Designing a minibinder for a zinc-hook domain protein

The target is a zinc-hook domain-containing protein from Candidatus Marsarchaeota group 1, and the sequence used may be just one domain of it.

Target sequence: MVAKVSSEDLKKRIIEIERNIKLLEKRKKQFEENTKKIISSAACPLCLQPLSLEYKHDYLERIARYTQEIDIQLRTLYAQLDDLKLKLHSNV

Starting binder, 71 residues: NKKKKKKKKRRKREKLFLSLLIELYEKLIEELERAAASGSSGISPEEIRTMITSSRARIFENKERKFLIKN

Co-folded model of the target and the binder:
């Protein structure tokens, strides 16, 4: 049996979802910035050794996968947020 | 309104990242083609061809995804 959720509980859930969205958006932005640095680098910043083409290729594959997973999670969270905001507005 | 404006901003960021990925794969392909032409890279021709093929597939996929995102 699904109990009706109070307005206070809806507000708490909304805040939690917004926090998670901010975290995921920040992580995605960090990946974007790091990707630019890695692919543009001729050498590793710590050891100054050249970054191999295999390393760059593997890095792009991992980042593409991770950001795609983040985008899926973000779409889900935004849908949940929209639903909760509608419930809060209608006080249902 | 704020909701419509915020959704449009998210779509714009997503399109920009897809454009970045496309650009980076294009640059990687150029480096791989130079490595294949030089023969001095230490990477087998088969591995280079595999990386070029997969990178081209990713470019195509990301261009399709970018096209499908609403303005």
């Amino acid at each position: 049996m699904v109990a009706k959720v109070s307005s206070e509980d809806l507000k708490k859930r909304i805040i939690e979802i917004e926090r998670n969205i901010k975290l995921l958006e920040k992580r995605k932005k960090q990946f974007e910035e790091n990707t630019k640095k890695i692919i543009s680098s001729a050498a590793c910043p710590l050891c100054l050794q050249p970054l191999s083409l295999e390393y760059k290729h593997d890095y792009l594959e991992r980042i593409a996968r991770y950001t795609q997973e983040i985008d899926i999670q973000l779409r889900t969270l935004y849908a949940q947020l929209d639903d909760l905001k509608l419930k809060l507005h209608s006080n249902v | 309104n704020k909701k419509k404006k915020k959704k449009k901003k998210r779509r714009k960021r997503e399109k920009l990242f897809l454009s970045l990925l496309i650009e980076l794969y294009e640059k990687l392909i150029e480096e791989l083609e130079r490595a294949a032409a030089s023969g001095s890279s230490g990477i087998s021709p088969e591995e280079i061809r595999t990386m070029i093929t997969s990178s081209r597939a990713r470019i195509f996929e990301n261009k399709e995804r970018k096209f499908l995102i609403k303005n």

The site is a long helical surface. It includes the target's hydrophobic Ile39, Leu53 and Leu60, with His57 nearby, and many polar or charged residues such as Glu32, Glu61, Asp71 and Arg75. The binder meets it with two helices and the loop between them.

All structures and binding outcomes here come from computer prediction, and none was measured in an experiment. Each variant is compared with the template, the best design so far. Substitutions are always in the binder.

Variant 1. In Phe17→Leu + Tyr25→Leu, the original Phe17 rests on the target's Glu32 and Thr67, while Tyr25 lies against Leu60 and hydrogen-bonds to its backbone and to Glu61. Should we expect a downgrade? Result: No, essentially a lateral move, so the template stays. Leu17 adds the target's Lys28 to its contacts, while Leu25 keeps Leu60 but loses both hydrogen bonds. A gain and a loss may be cancelling.

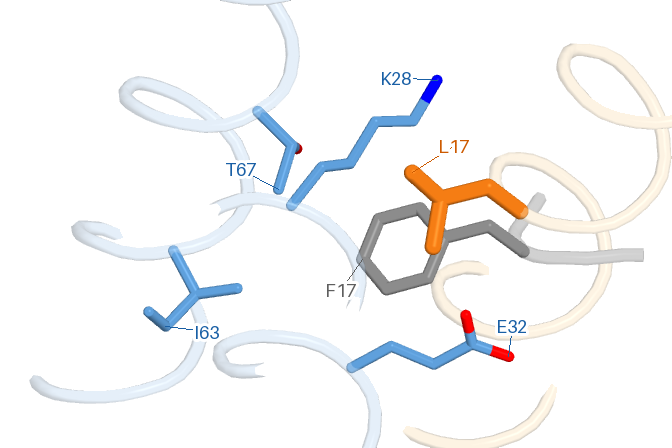
Phe17→Leu beside the target's Lys28, Glu32 and Thr67, with the old side chain gray, the new one orange and target residues blue. Here and below, any dashes link polar atoms that lie close in one sampled model; the description keeps to bonds found in a majority of the models.

Variant 2. Ser55→Val + Glu61→Ala changes two second-helix residues: Ser55 grazes the target's His57, and the binder's Glu61 has no stable partner on the target. Is this predicted to be the better binder? Result: No, it is predicted to be far worse. The binder has no reliable placement, and the sparse original contacts do not explain why.

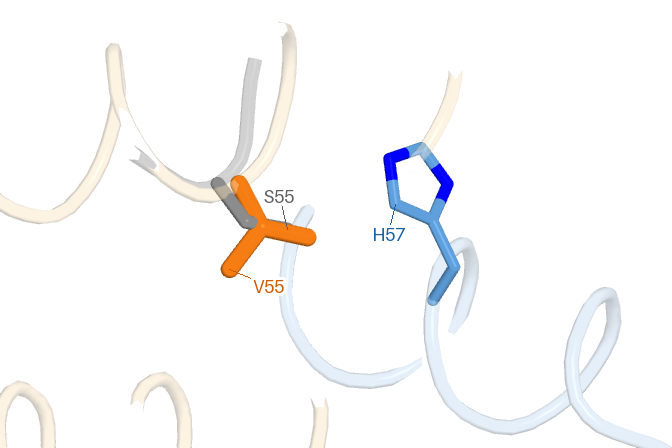
Ser55→Val near the target's His57.

Variant 3. Met51→Leu alters a second-helix residue lying against the target's Glu54 and His57. Is that bad news for predicted binding? Result: No, it is good news, and this becomes the template. Leu51 keeps both partners, and the binder's Glu14 and Leu20 gain packing on the target's Asp71 and Glu32, respectively. Leucine is less flexible than methionine and may seat the helix more firmly.

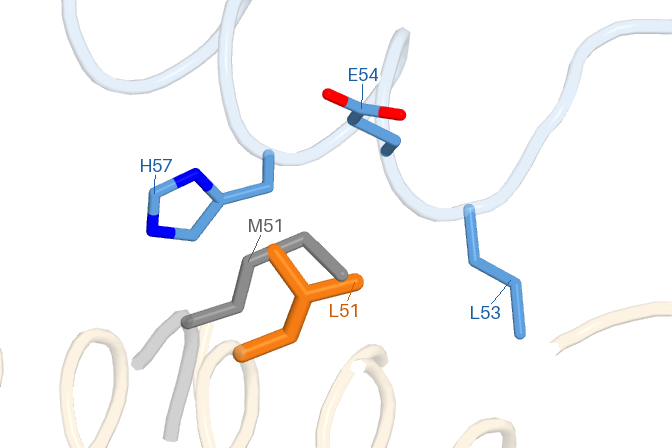
Met51→Leu with the target's Leu53, Glu54 and His57.

Variant 4. Phe17→Leu + Lys27→Gln replaces the ring on the target's Glu32 and Thr67, along with a first-helix lysine that makes no lasting contact. Does it improve or worsen predicted binding? Result: It improves it, and both substitutions join the template. Leu17 again reaches the target's Lys28, and Gln27 brushes Ile39. Leucine may fit better among the carbon stems of these polar side chains, though neither substitution is tested alone.

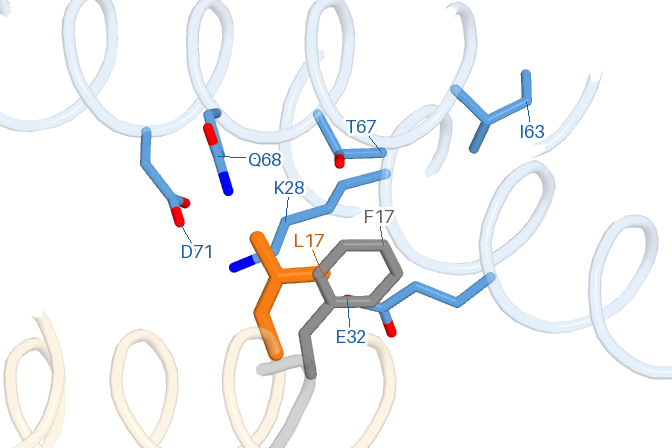
Phe17→Leu among the target's Lys28, Glu32, Thr67 and Gln68.

Variant 5. In Glu31→Leu + Leu51→Met, the outgoing Glu31 touches the target's Leu53 and forms a salt bridge with Lys56, while Leu51 contacts Glu54 and His57. Should this count as a predicted downgrade? Result: Yes, a large one. Met51 keeps the same partners, and Leu31 retains Leu53 but cannot make the salt bridge. Losing that charge pair probably adds to the cost of undoing variant 3.

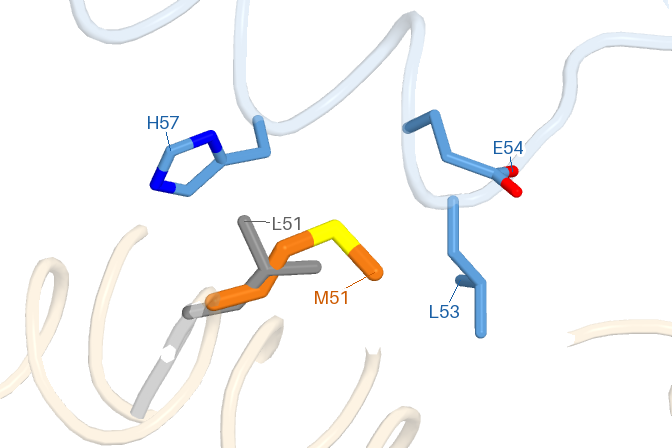
Leu51→Met with the target's Leu53, Glu54 and His57.

Variant 6. Tyr25→Phe removes the hydroxyl from a ring that sits on the target's Leu60 and hydrogen-bonds to Glu61. Is the variant expected to bind better? Result: No, worse. Phe25 touches both residues but has no hydrogen bond. The hydroxyl therefore seems useful, even though the binder's Ser54 now bonds to that glutamate.

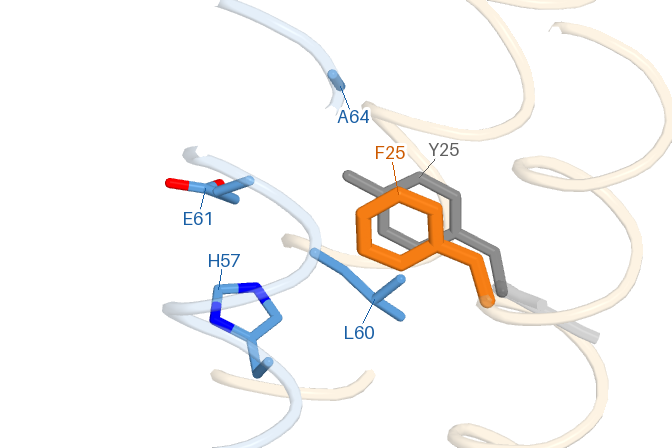
Tyr25→Phe beside the target's Leu60 and Glu61.

Variant 7. Ser54→Asn enlarges a second-helix residue that hydrogen-bonds to the target's His57. Is this bad news for the modelled binding? Result: Yes, it is. Asn54 still makes the bond, so the contacts do not account for the drop. The larger amide may simply fit less comfortably.

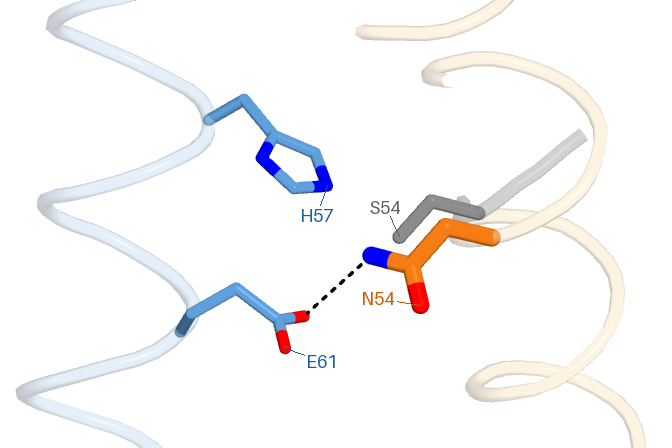
Ser54→Asn with the target's His57 and Glu61.

Variant 8. Tyr25→Ile + Arg65→Met replaces two hydrogen-bond donors: Tyr25 bonds to the target's Glu61 while resting on Leu60, and Arg65 bonds to Gln68. Does predicted binding improve or worsen? Result: It worsens. Ile25 touches Leu60 and Met65 touches Gln68, but both bonds are gone, and the binder's Leu24 loses contact with Leu60. The change at 25 is a plausible cause, given variant 6, but is not isolated here.

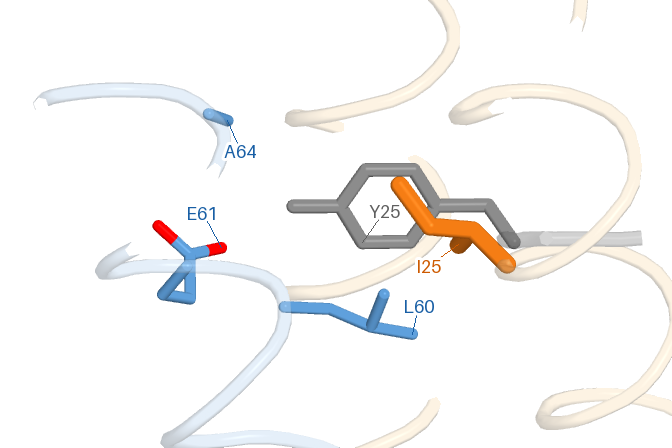
Tyr25→Ile near the target's Leu60, Glu61 and Ala64.

Variant 9. Arg65→Leu changes only the second-helix arginine that bonds to the target's Gln68. Is a downgrade predicted? Result: No, the two are about level, and the template stays. Leu65 makes no persistent contact, so that hydrogen bond appears dispensable. This also points toward position 25 as the trouble in variant 8.

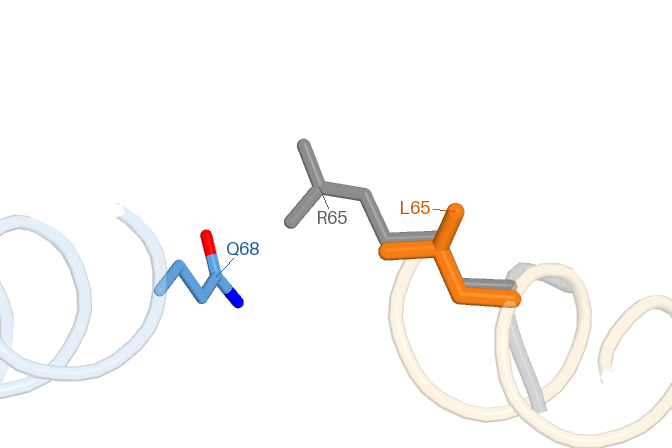
Arg65→Leu near the target's Gln68.

Variant 10. Leu24→Ile reshapes a first-helix side chain nestled among the target's Thr35, Ile39 and Leu60. Is this the better binder in the prediction? Result: No, it is far worse. No dependable binding position emerges. Isoleucine is as large as leucine but branches closer to the backbone, which suggests that this spot demands a particular shape.

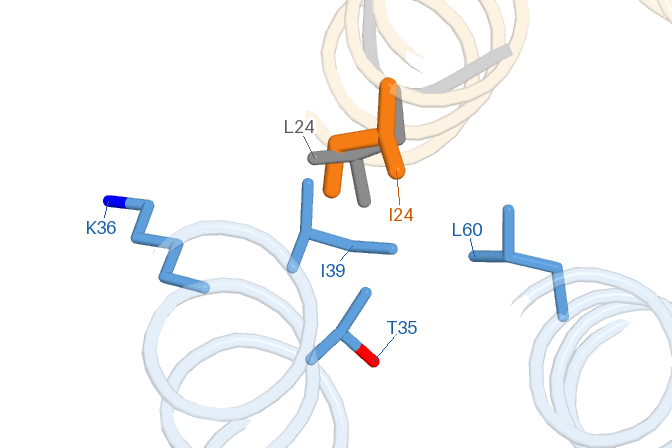
Leu24→Ile among the target's Thr35, Lys36, Ile39 and Leu60.

Variant 11. Leu20→Ala + Ala35→Val changes two first-helix residues: Leu20 lies across the target's Glu32 and Lys36, and Ala35 only skims Leu53. Should we expect bad news for binding? Result: Yes, very bad news. The predicted placement becomes uncertain. Alanine probably leaves a gap at 20, though valine could also crowd position 35.

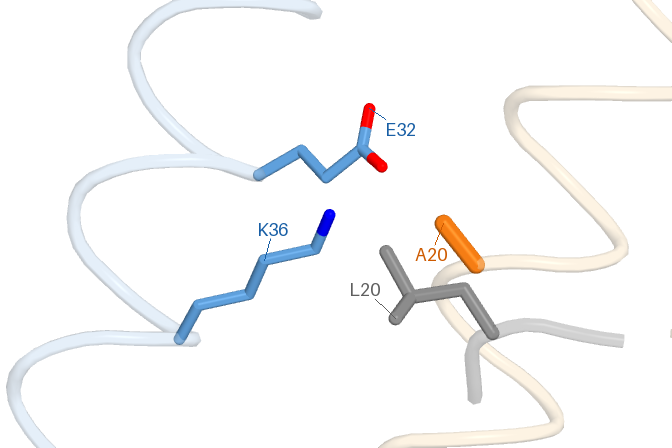
Leu20→Ala beside the target's Glu32 and Lys36.

Variant 12. Leu18→Phe puts a ring at a first-helix position that just reaches the target's Gln68. Does it help or harm predicted binding? Result: Neither; it looks neutral and is not kept. Phe18 finds no regular partner, so the added bulk probably lies outside the interface.

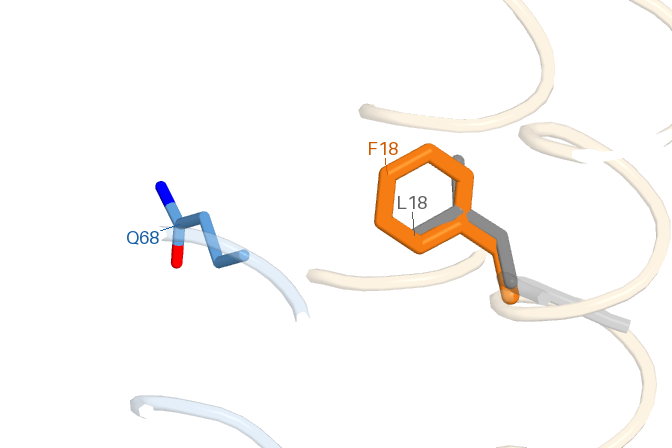
Leu18→Phe near the target's Gln68.

Variant 13. Leu24→Phe + Ser54→Thr enlarges both the leucine on the target's Thr35, Ile39 and Leu60 and the serine bonded to His57. Does the prediction make this a downgrade? Result: Yes, a steep one. Phe24 keeps those partners and adds the target's Lys36, while Thr54 touches His57 without a hydrogen bond. Both positions have already proved sensitive, so either could be responsible despite the extra contact.

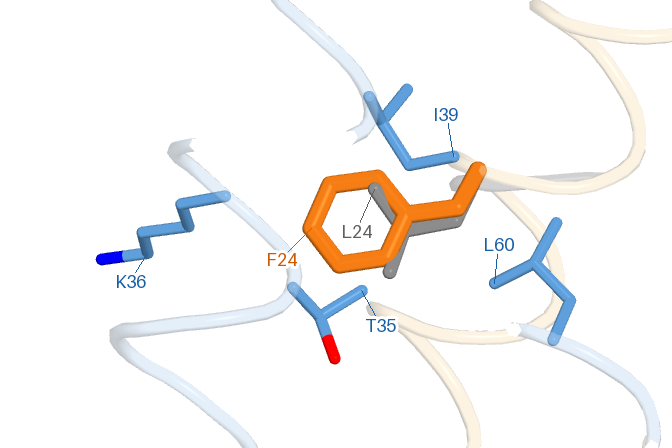
Leu24→Phe among the target's Thr35, Lys36, Ile39 and Leu60.

Variant 14. In Arg13→Ala + Ser55→Tyr, the original Arg13 forms a salt bridge with the target's Glu25, and Ser55 lightly touches His57. Is stronger binding predicted? Result: No, much weaker. The binder cannot be placed with confidence. Removing the salt bridge may be the cause, but this is also the second large drop involving a bigger residue at 55.

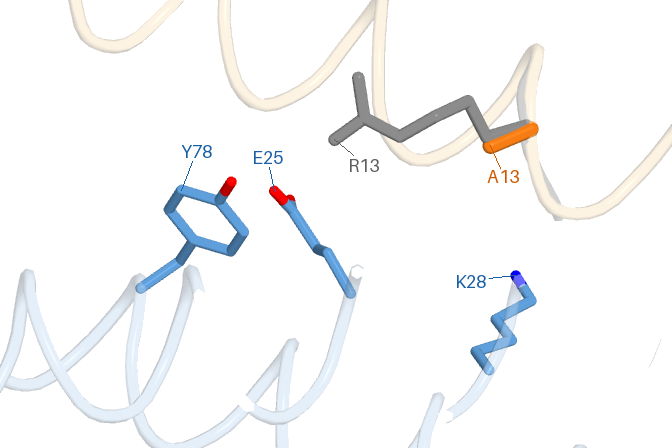
Arg13→Ala near the target's Glu25, Lys28 and Tyr78, with the variant laid onto the template's pose.

Variant 15. Glu14→Asp shortens a first-helix side chain that lies against the target's Asp71 and forms a salt bridge with Arg75. Is that bad news for computed binding? Result: Yes, the loss is large. Asp14 pairs with the target's Lys28 instead, and its charge sits close to the negative Asp71. Glutamate's extra carbon probably lets it carry that charge past Asp71 to Arg75.

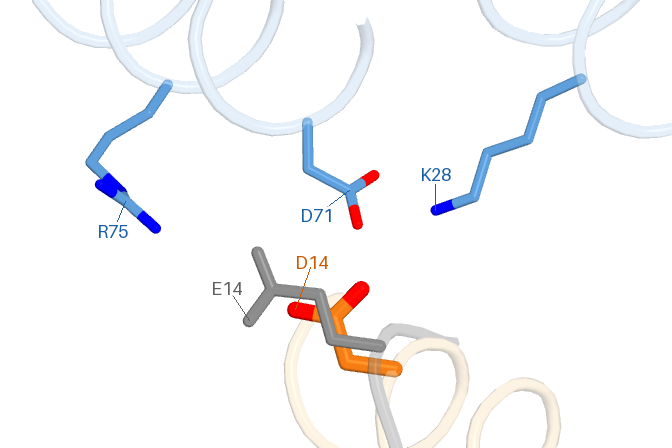
Glu14→Asp with the target's Lys28, Asp71 and Arg75.

Variant 16. Lys3→Tyr + Leu32→Phe places rings near opposite ends of the first helix, where Lys3 now scarcely reaches the target's Asp82 and Leu32 rests on Leu53. Does predicted binding improve or worsen? Result: It improves, and both substitutions are kept. Tyr3 settles against Asp82, and Phe32 spans Leu53 and His57. Nearby packing shifts too, with the binder's Leu28 trading His57 for Ile39. The rings may cover more surface, but their separate contributions are unknown.

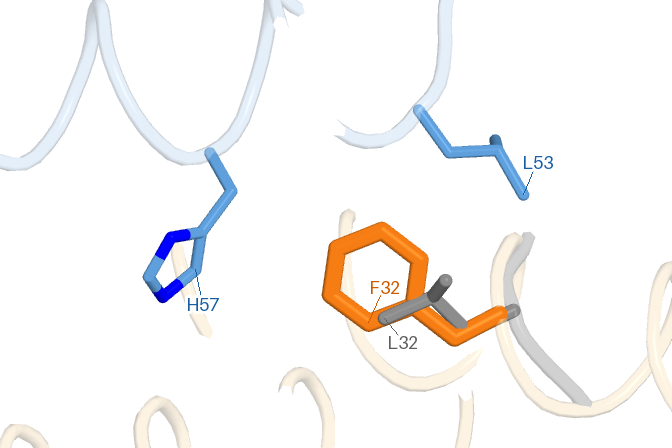
Leu32→Phe with the target's Leu53 and His57.

Variant 16 is the best design overall. It carries Lys3→Tyr + Phe17→Leu + Lys27→Gln + Leu32→Phe + Met51→Leu and is predicted to bind far better than the starting design, with a confidently modelled interface.

Final sequence: NKYKKKKKKRRKREKLLLSLLIELYEQLIEEFERAAASGSSGISPEEIRTLITSSRARIFENKERKFLIKN

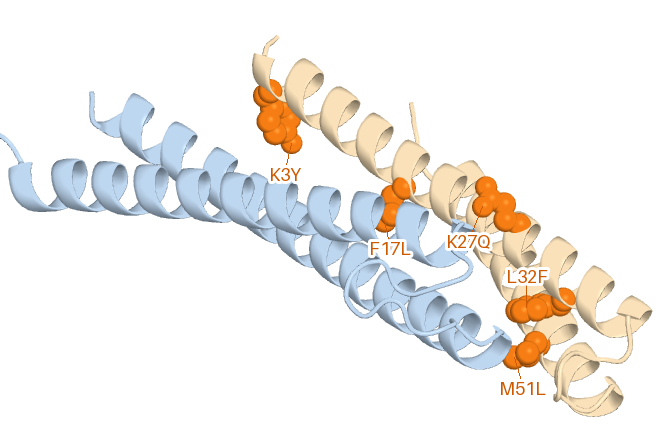
The final complex, with the target pale blue, the binder pale orange and side chains that differ from the start shown as orange spheres.

The predictions favor a row of well-fitted hydrophobic side chains along the binder's first helix. Leucine at 24, against the target's Thr35, Ile39 and Leu60, has direct support, and leucines at 17, 20, 21 and 28 complete the row. The target's Leu53 and His57 suit leucine at binder position 51. They also accept phenylalanine at 32, although that ring is tested only together with tyrosine at 3.

Among the binder's polar residues, the predictions favor glutamate at 14 to reach the target's Arg75, tyrosine at 25 to bond with Glu61, and a small serine at 54 beside His57. The binder's Glu31 and Arg13, paired with the target's Lys56 and Glu25, also look worth keeping, though that evidence comes from double substitutions. Positions 18 and 65 appear more tolerant.

The predictions argue against isoleucine at 24, a shorter acid at 14, removing the hydroxyl at 25 and enlarging 54. Less certainly, they also argue against trimming 20 or adding bulk at 55. Even a chemically conservative substitution can be costly here when it changes a side chain's reach or branching.